Side-chain replacements in a minibinder against a Methylobacterium DUF6894 protein

The starting design was a 93-residue minibinder that laid two helices against a DUF6894 domain-containing protein from Methylobacterium (the sequence shown may be just one domain of it). All structures and binding changes here were computed, and none was measured.

Target: MPRFFIDSNDDEFHLRDEEGQEFPDAMAARDAAMMMLPDMAREKIPDGDSRRFCVTVRDQSGTTLYTADLILKGEWKHVGSPSR

Starting design: SKEVEEIKKTLRKLEEQFERAVAKLKLAGFDKKKVQKHLYKLRLAISAIKVKLMIYGPNNPEIRKEAEKIIKKYEKMLKNLLERYADVLKMPN

Predicted structure:
């Protein structure tokens, strides 16, 4: 099976995947990368109104095959930030 | 079959990857960045096992049962580890 490398970034932390994992094809690697996004978001939401979670799939030659972003943009309407 | 045994080998490799990351996490102490790194590796291993379940589980009951058991075990372990390291993860960078 070919080997793929899944990097991740959540604005505070970047993981470069040096070990990689075997998948039958790039679509399977893409699915594994995509599954990381909800878990990354669960760790940070609801902290902050603006967040970006990013995953990248690389092949064994180092070529980027796929990237995905999950973006949170929240805002209060009609007033500035509420205070307690 | 030979194909089923190859799939089982890939599952065992992912289990080894998970267990190595657990061992390294326990060595990270109060280093927030090392803790984050190894927790991400745990999630990555679980994510890979879930994809194997999606691909091979429908036509291979043995693989489905094995992968489901591993996922349940490791998700519980990850939940407990996240609770254990919660204070470290809340530290300033």
């Amino acid at each position: 099976m070919p080997r793929f490398f899944i990097d991740s970034n959540d604005d505070e932390f970047h993981l470069r995947d040096e070990e990689g994992q075997e998948f039958p094809d790039a679509m399977a690697a893409r699915d594994a990368a995509m599954m990381m996004l909800p878990d990354m978001a669960r760790e940070k939401i609801p902290d902050g109104d603006s967040r970006r979670f990013c995953v990248t799939v690389r092949d064994q030659s180092g070529t980027t095959l796929y990237t995905a972003d999950l973006i949170l943009k929240g805002e209060w309407k009609h007033v500035g930030s509420p205070s307690r | 079959s030979k194909e089923v045994e190859e799939i089982k080998k890939t599952l065992r490799k992912l289990e080894e990857q998970f267990e190595r990351a657990v061992a390294k996490l326990k060595l990270a102490g109060f280093d927030k960045k090392k803790v984050q790194k190894h927790l991400y590796k745990l999630r990555l291993a679980i994510s890979a096992i879930k994809v194997k379940l999606m691909i091979y589980g429908p036509n291979n009951p043995e693989i489905r049962k094995e992968a489901e058991k591993i996922i349940k075990k490791y998700e519980k372990m990850l939940k407990n580890l996240l609770e254990r390291y919660a204070d470290v993860l809340k530290m300033p960078n």

The binder's second helix supplied most of the interface. Its V51 sat among target F23, A28, D31, A32 and M35, while its L44 lay against target I6, D17, Q21 and M36. Earlier in that helix, Y40 hydrogen-bonded to target D10 and R43 formed a salt bridge with target E43. The first helix followed the target's loops, with binder T10, L14 and Q17 touching target M1, Q21 and E19 respectively, and binder K13 and R20 pairing with target E22 and E19.

Each mutant was made from, and compared with, the best design up to that point, called the reference.

1. Versus the starting design, the L44N, S47W mutant was probably the weaker binder. The short, polar asparagine kept none of the leucine's contacts. The tryptophan, replacing a serine that only grazed the target, reached target I6, Q21, F23, A32 and M36. However, the binder shifted, and its first helix lost contacts with target M1, Q21 and E22. The ring may have pushed it aside, but neither replacement was tested alone.

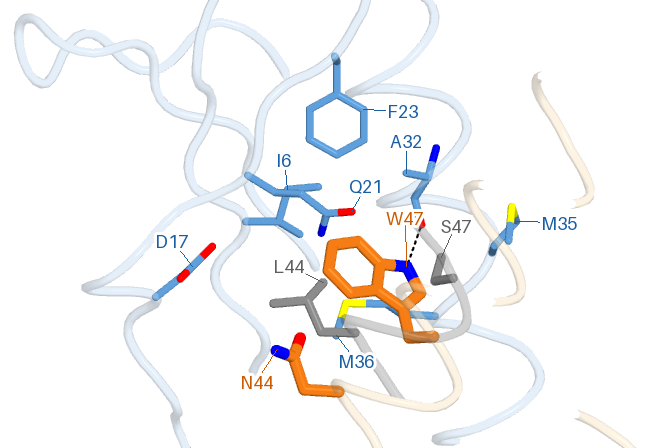
S47W and L44N, with old side chains in gray, new ones in orange, and target residues including I6, Q21, F23 and M36 in blue. The close-ups each come from a single predicted structure, whose polar contacts are dashed; only those that persist from model to model count as bonds in the text.

2. Given T10A, the binder was predicted to bind worse. Threonine had rested against target M1, whereas alanine found no lasting contact. Binder K13, L14 and Q17 also lost their contacts with target E22, Q21 and E19, which suggests that the threonine helped seat the first helix in this design.

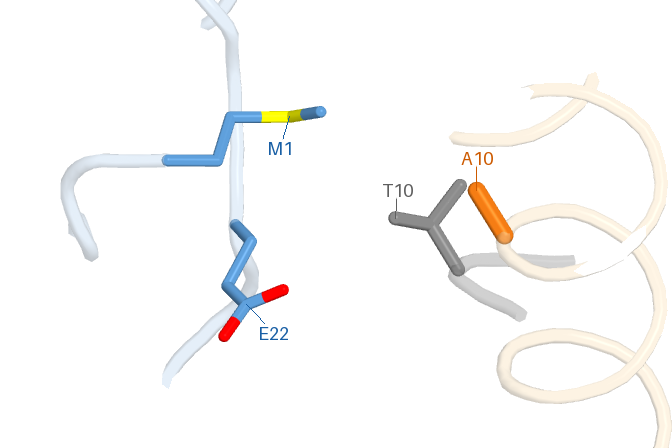
T10A beside target M1 and E22.

3. Think of T10A with L44F as a large predicted downgrade. Alanine again let go of target M1, while phenylalanine met the same target residues as leucine had: I6, D17, Q21 and M36. Since the pair fared worse than T10A alone, the ring probably added a cost, perhaps by crowding a partly polar site.

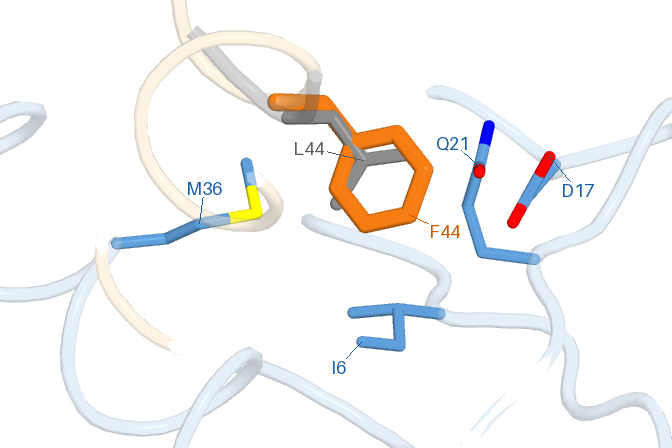
L44F among target I6, D17, Q21 and M36.

4. Bearing V51Y, the binder was expected to bind far less strongly. The mutant could not be placed reliably on the target, so there were no new contacts to interpret. Valine had nestled between target F23 and the helix carrying A28, A32 and M35, a space likely too tight for tyrosine.

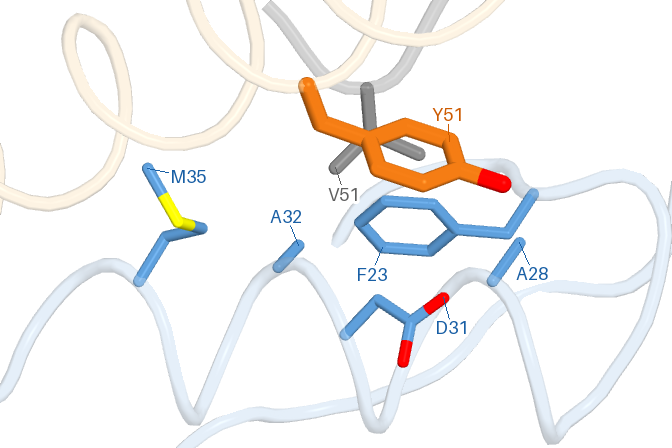
V51Y with target F23, A28, D31, A32 and M35.

5. Versus the reference, the L44K mutant was probably the stronger binder. Lysine preserved the leucine's packing against target I6 and M36, and added a salt bridge to target D17 and a hydrogen bond to the I6 backbone. Its own backbone bonded to target Q21, and binder Q17 gained hydrogen bonds to target G20 and Q21. A greasy stem with a positive tip seems well suited to a nonpolar patch bordered by an acid. This mutant became the reference.

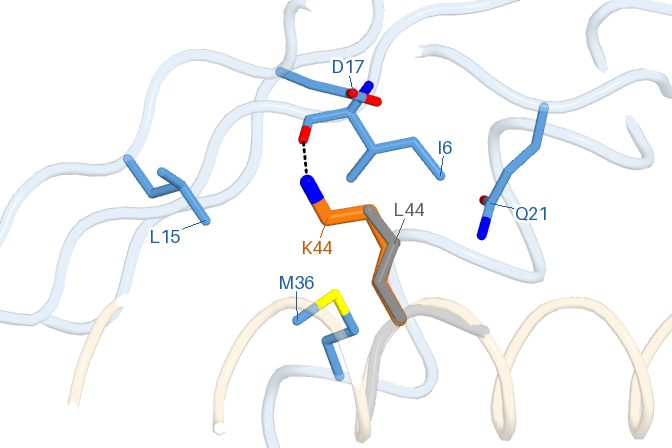
L44K among target I6, L15, D17, Q21 and M36.

6. Given Y56N, the binder was predicted to bind much worse. The tyrosine had only brushed target M1 and P24, and asparagine made no stable contact. Binder T10 and L14 also came away from target M1 and Q21. The ring may have supported the neighbouring interface, but its direct contacts did not explain so large a loss.

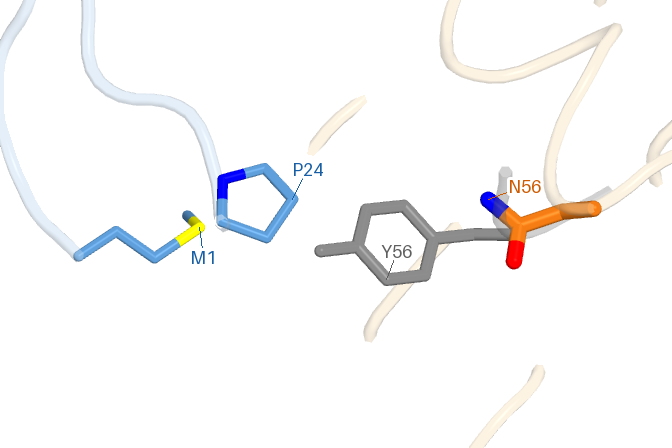
Y56N near target M1 and P24.

7. V51H with M54F amounted to a large downgrade in modelled binding. The binder adopted a different pose, in which histidine had left the valine's pocket and merely skimmed target I6 and M36. Position 54 moved from target M35 to D39. A bigger, more polar residue at 51 is a plausible cause, though the phenylalanine may have contributed.

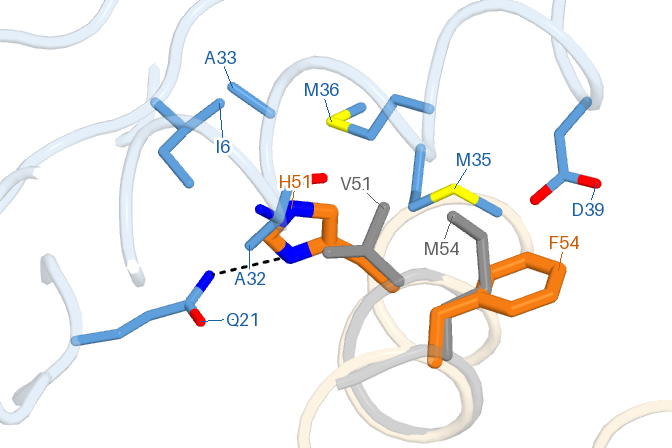
V51H and M54F, with the old binder laid onto the new pose, near target I6, M35, M36 and D39.

8. Bearing Q17D and K44R, the binder was computed to bind less strongly. Aspartate gave up the glutamine's hydrogen bonds to target G20 and Q21 and put a negative charge beside target E19. Arginine kept the salt bridge to target D17 but lost the lysine's packing and hydrogen bond with target I6. Either change could account for the decline.

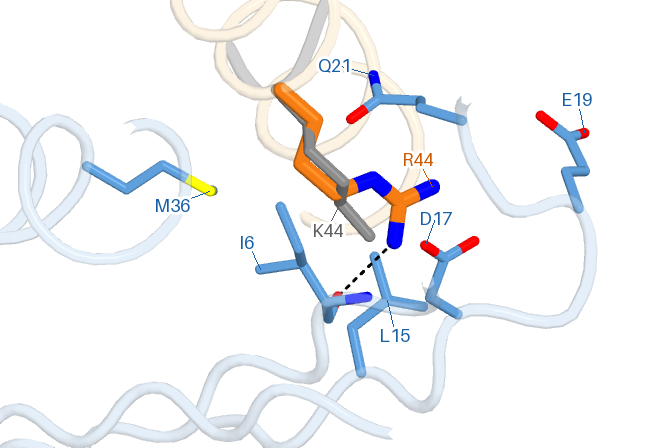
K44R with target I6, D17, Q21 and M36.

9. Versus the reference, the K44L, S47A mutant was probably about as good a binder. Restoring leucine removed the salt bridge to target D17, while alanine settled against target A32, which serine had hardly reached. Because leucine had trailed lysine earlier, the small nonpolar residue at 47 may have made up the difference. The reference kept K44 and S47.

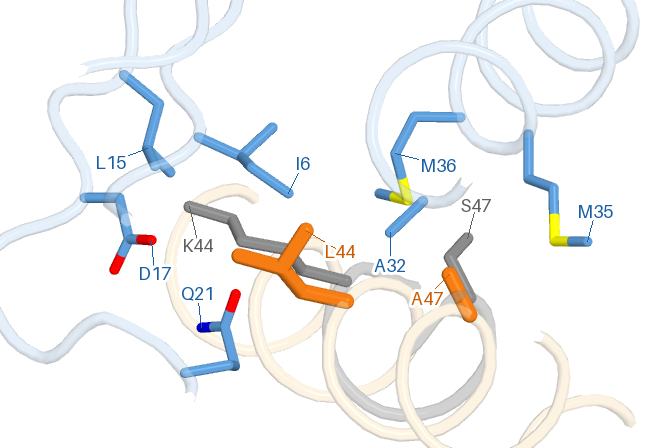
K44L and S47A with target I6, D17, A32 and M36.

10. Given R20Q and K33V, the binder was expected to bind much worse. Neutral glutamine lost the arginine's salt bridge to target E19, and valine lost the lysine's faint contact with target F13. The missing charge pair is the more obvious suspect, but valine is also a poorer helix former, and the effects were not separated.

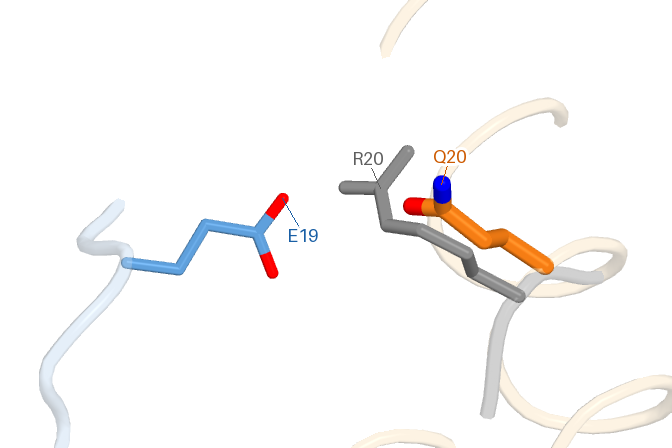
R20Q beside target E19.

11. Think of Q17R with K37R as a steep downgrade in predicted binding. Binder R17 gained a salt bridge to target E19, but lost the glutamine's hydrogen bond to target Q21 and approached the positively charged target R3. At 37, arginine made looser contact with target L15 than lysine had. Binder T10 and K13 also released target M1 and E22.

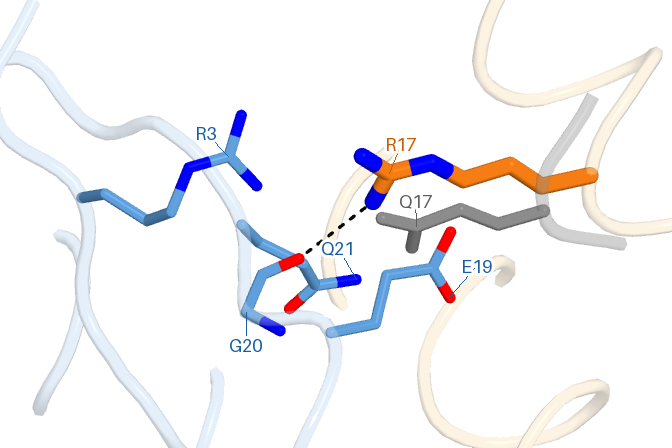
Q17R, from the double mutant, with target R3, E19, G20 and Q21.

12. Bearing Q17R alone, the binder was again predicted to bind far less strongly, so the loss did not require K37R. This time arginine retained the hydrogen bonds to target G20 and Q21, yet it still sat near target R3, and the contacts with target M1 and E22 again disappeared. Charge repulsion or extra length probably unsettled the first helix.

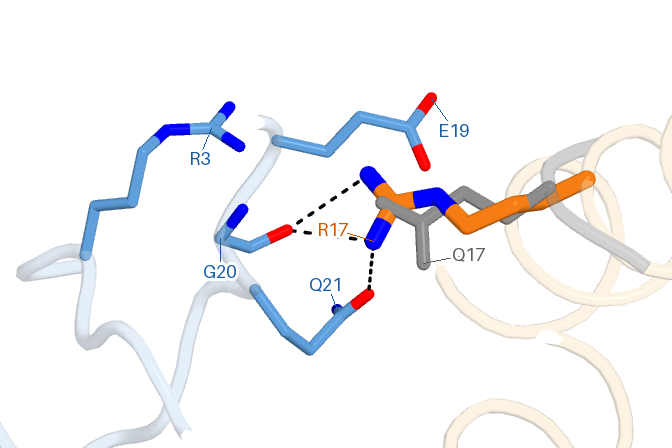
Q17R alone, with target R3, E19, G20 and Q21.

13. Versus the reference, the T10P, Y56F mutant was probably a much weaker binder. The contacts offered no explanation, since proline touched target M1 as threonine had, and phenylalanine leaned on M1 too. Proline lacks the backbone NH that a helix relies on and may have distorted the first helix, although the lost tyrosine hydroxyl could also have mattered.

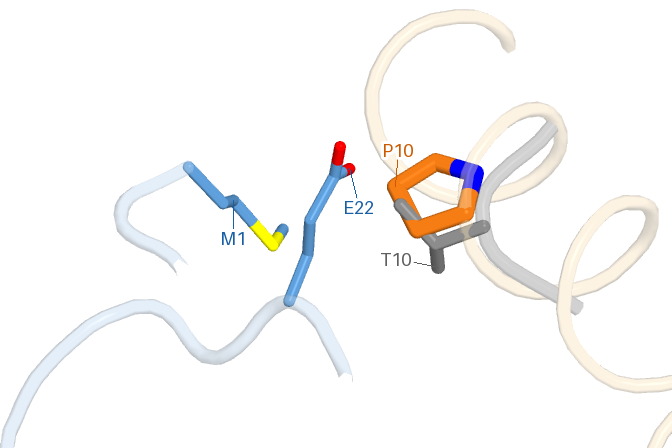
T10P beside target M1 and E22.

14. Given V51W, the binder was expected to bind far worse. As with tyrosine, no dependable bound structure emerged. Every ring tried at 51 had now accompanied a large loss, supporting the idea that the hollow around target F23, A28 and A32 had room only for a compact side chain.

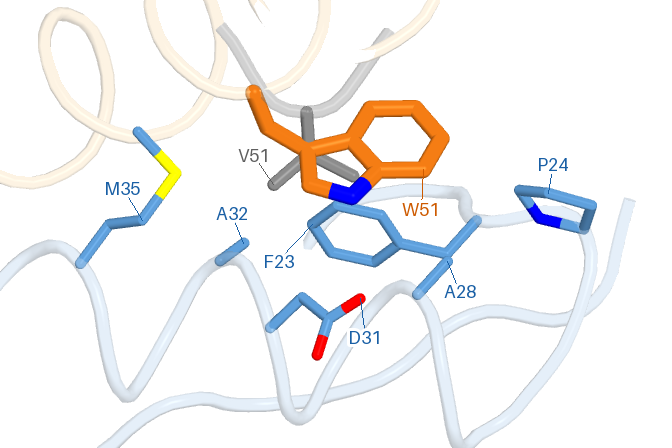
V51W with target F23, P24, A28, D31, A32 and M35.

15. Y56R amounted to a large downgrade in computed binding. Where tyrosine had hovered near target M1 and P24, arginine reached target M27 and A28 and formed a salt bridge with target D31. Meanwhile binder T10 and L14 lost target M1 and Q21, just as with Y56N. That shared loss hints that the tyrosine helped position the first helix, a role the new salt bridge could not fill.

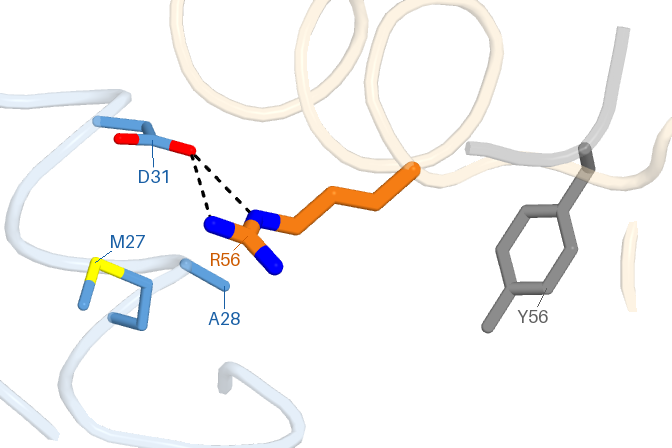
Y56R, with the old binder laid onto the new pose, near target M27, A28 and D31.

16. Bearing Q36K and K52Y, the binder was predicted to bind more strongly. Lysine at 36 kept the glutamine's contact with target F13 and added salt bridges to target D10 and E12, despite lying near the target's own K44. Tyrosine at 52 preserved the hydrogen bond to the target's E22 backbone and added packing against target M1 and F23, while binder T10 eased away from M1. Both replacements looked useful, but neither was isolated. They were carried forward together in the new reference.

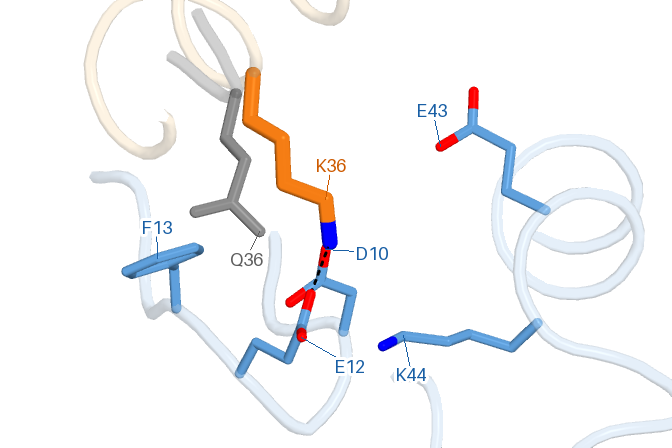
Q36K with target D10, E12, F13, E43 and K44.

17. Versus that reference, the T10A, N59E mutant was probably about as good a binder. Threonine and alanine both only grazed target M1 and E22, and position 59 had no persistent contact either way. T10A may have become tolerable because binder Y52 now covered target M1, though an offsetting effect of N59E could not be excluded. Neither replacement was kept.

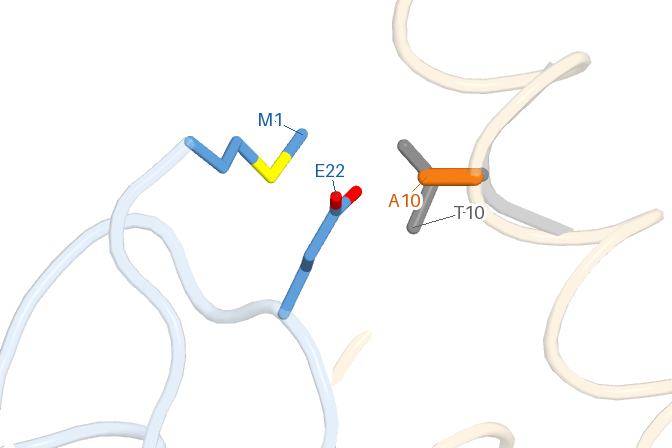
T10A near target M1 and E22.

18. Given K36Y and Y40L, the binder was expected to bind about the same. Tyrosine at 36 exchanged the lysine's salt bridges for a hydrogen bond to target D10 and lay against target F13 and L15. Leucine at 40 held only target M36, giving up target D10, L15 and M40. The new tyrosine seems to have taken over part of the old one's job. The reference stayed unchanged.

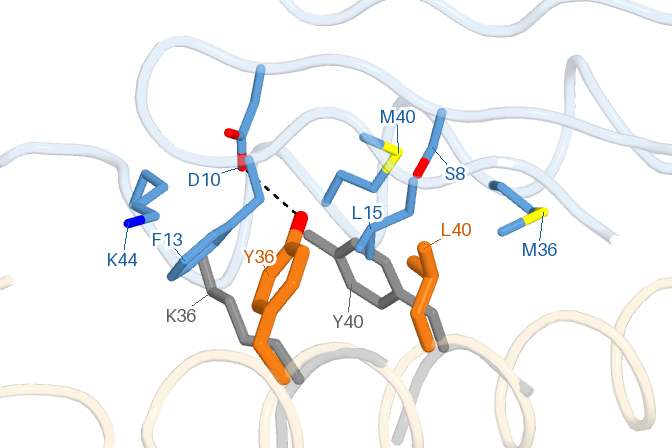
K36Y and Y40L with target D10, F13, L15, M36 and M40.

The best design overall was mutant 16, which carried Q36K, L44K and K52Y and was predicted to bind far better than the start, with a confidently modelled interface.

Final design: SKEVEEIKKTLRKLEEQFERAVAKLKLAGFDKKKVKKHLYKLRKAISAIKVYLMIYGPNNPEIRKEAEKIIKKYEKMLKNLLERYADVLKMPN

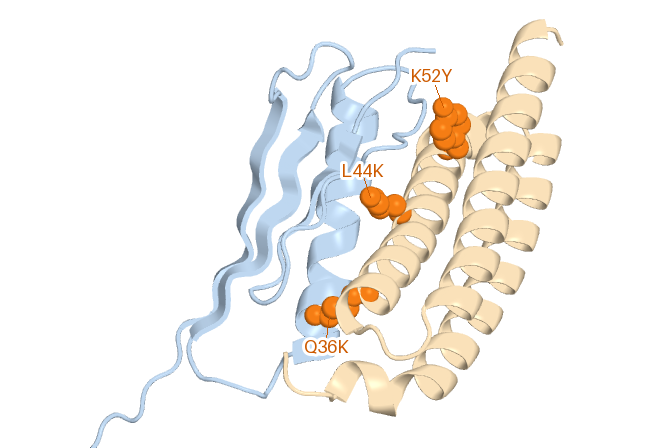
The whole final complex, with the target in pale blue, the binder in pale orange, and the Q36K, L44K and K52Y side chains as orange spheres.

For this target, the predictions favored a snug nonpolar centre flanked by partners for its acidic loops. On the binder's second helix, that meant a compact valine at 51 and a lysine at 44 that could both pack on target I6 and reach target D17, although leucine there did about as well when paired with alanine at 47. Lysine at 36 and tyrosine at 52 were favored as a pair, facing target D10 and E12 at one end and target M1 and F23 at the other. A tyrosine at either binder position 40 or 36 could engage target D10 and L15. On the first helix, the preferred arrangement had a neutral, hydrogen-bonding glutamine at 17, with K13 and R20 opposite target E22 and E19.

The predictions argued against rings at binder position 51, phenylalanine at 44, arginine at 17, and exchanging Y56 for asparagine or arginine. Tryptophan at 47, aspartate at 17, proline at 10 and loss of R20 also looked risky, though each appeared only alongside another replacement. Many of the poorer mutants loosened the first helix's hold on target M1, Q21 or E22, and the predictions did not reward a new salt bridge that came with that helix unseated.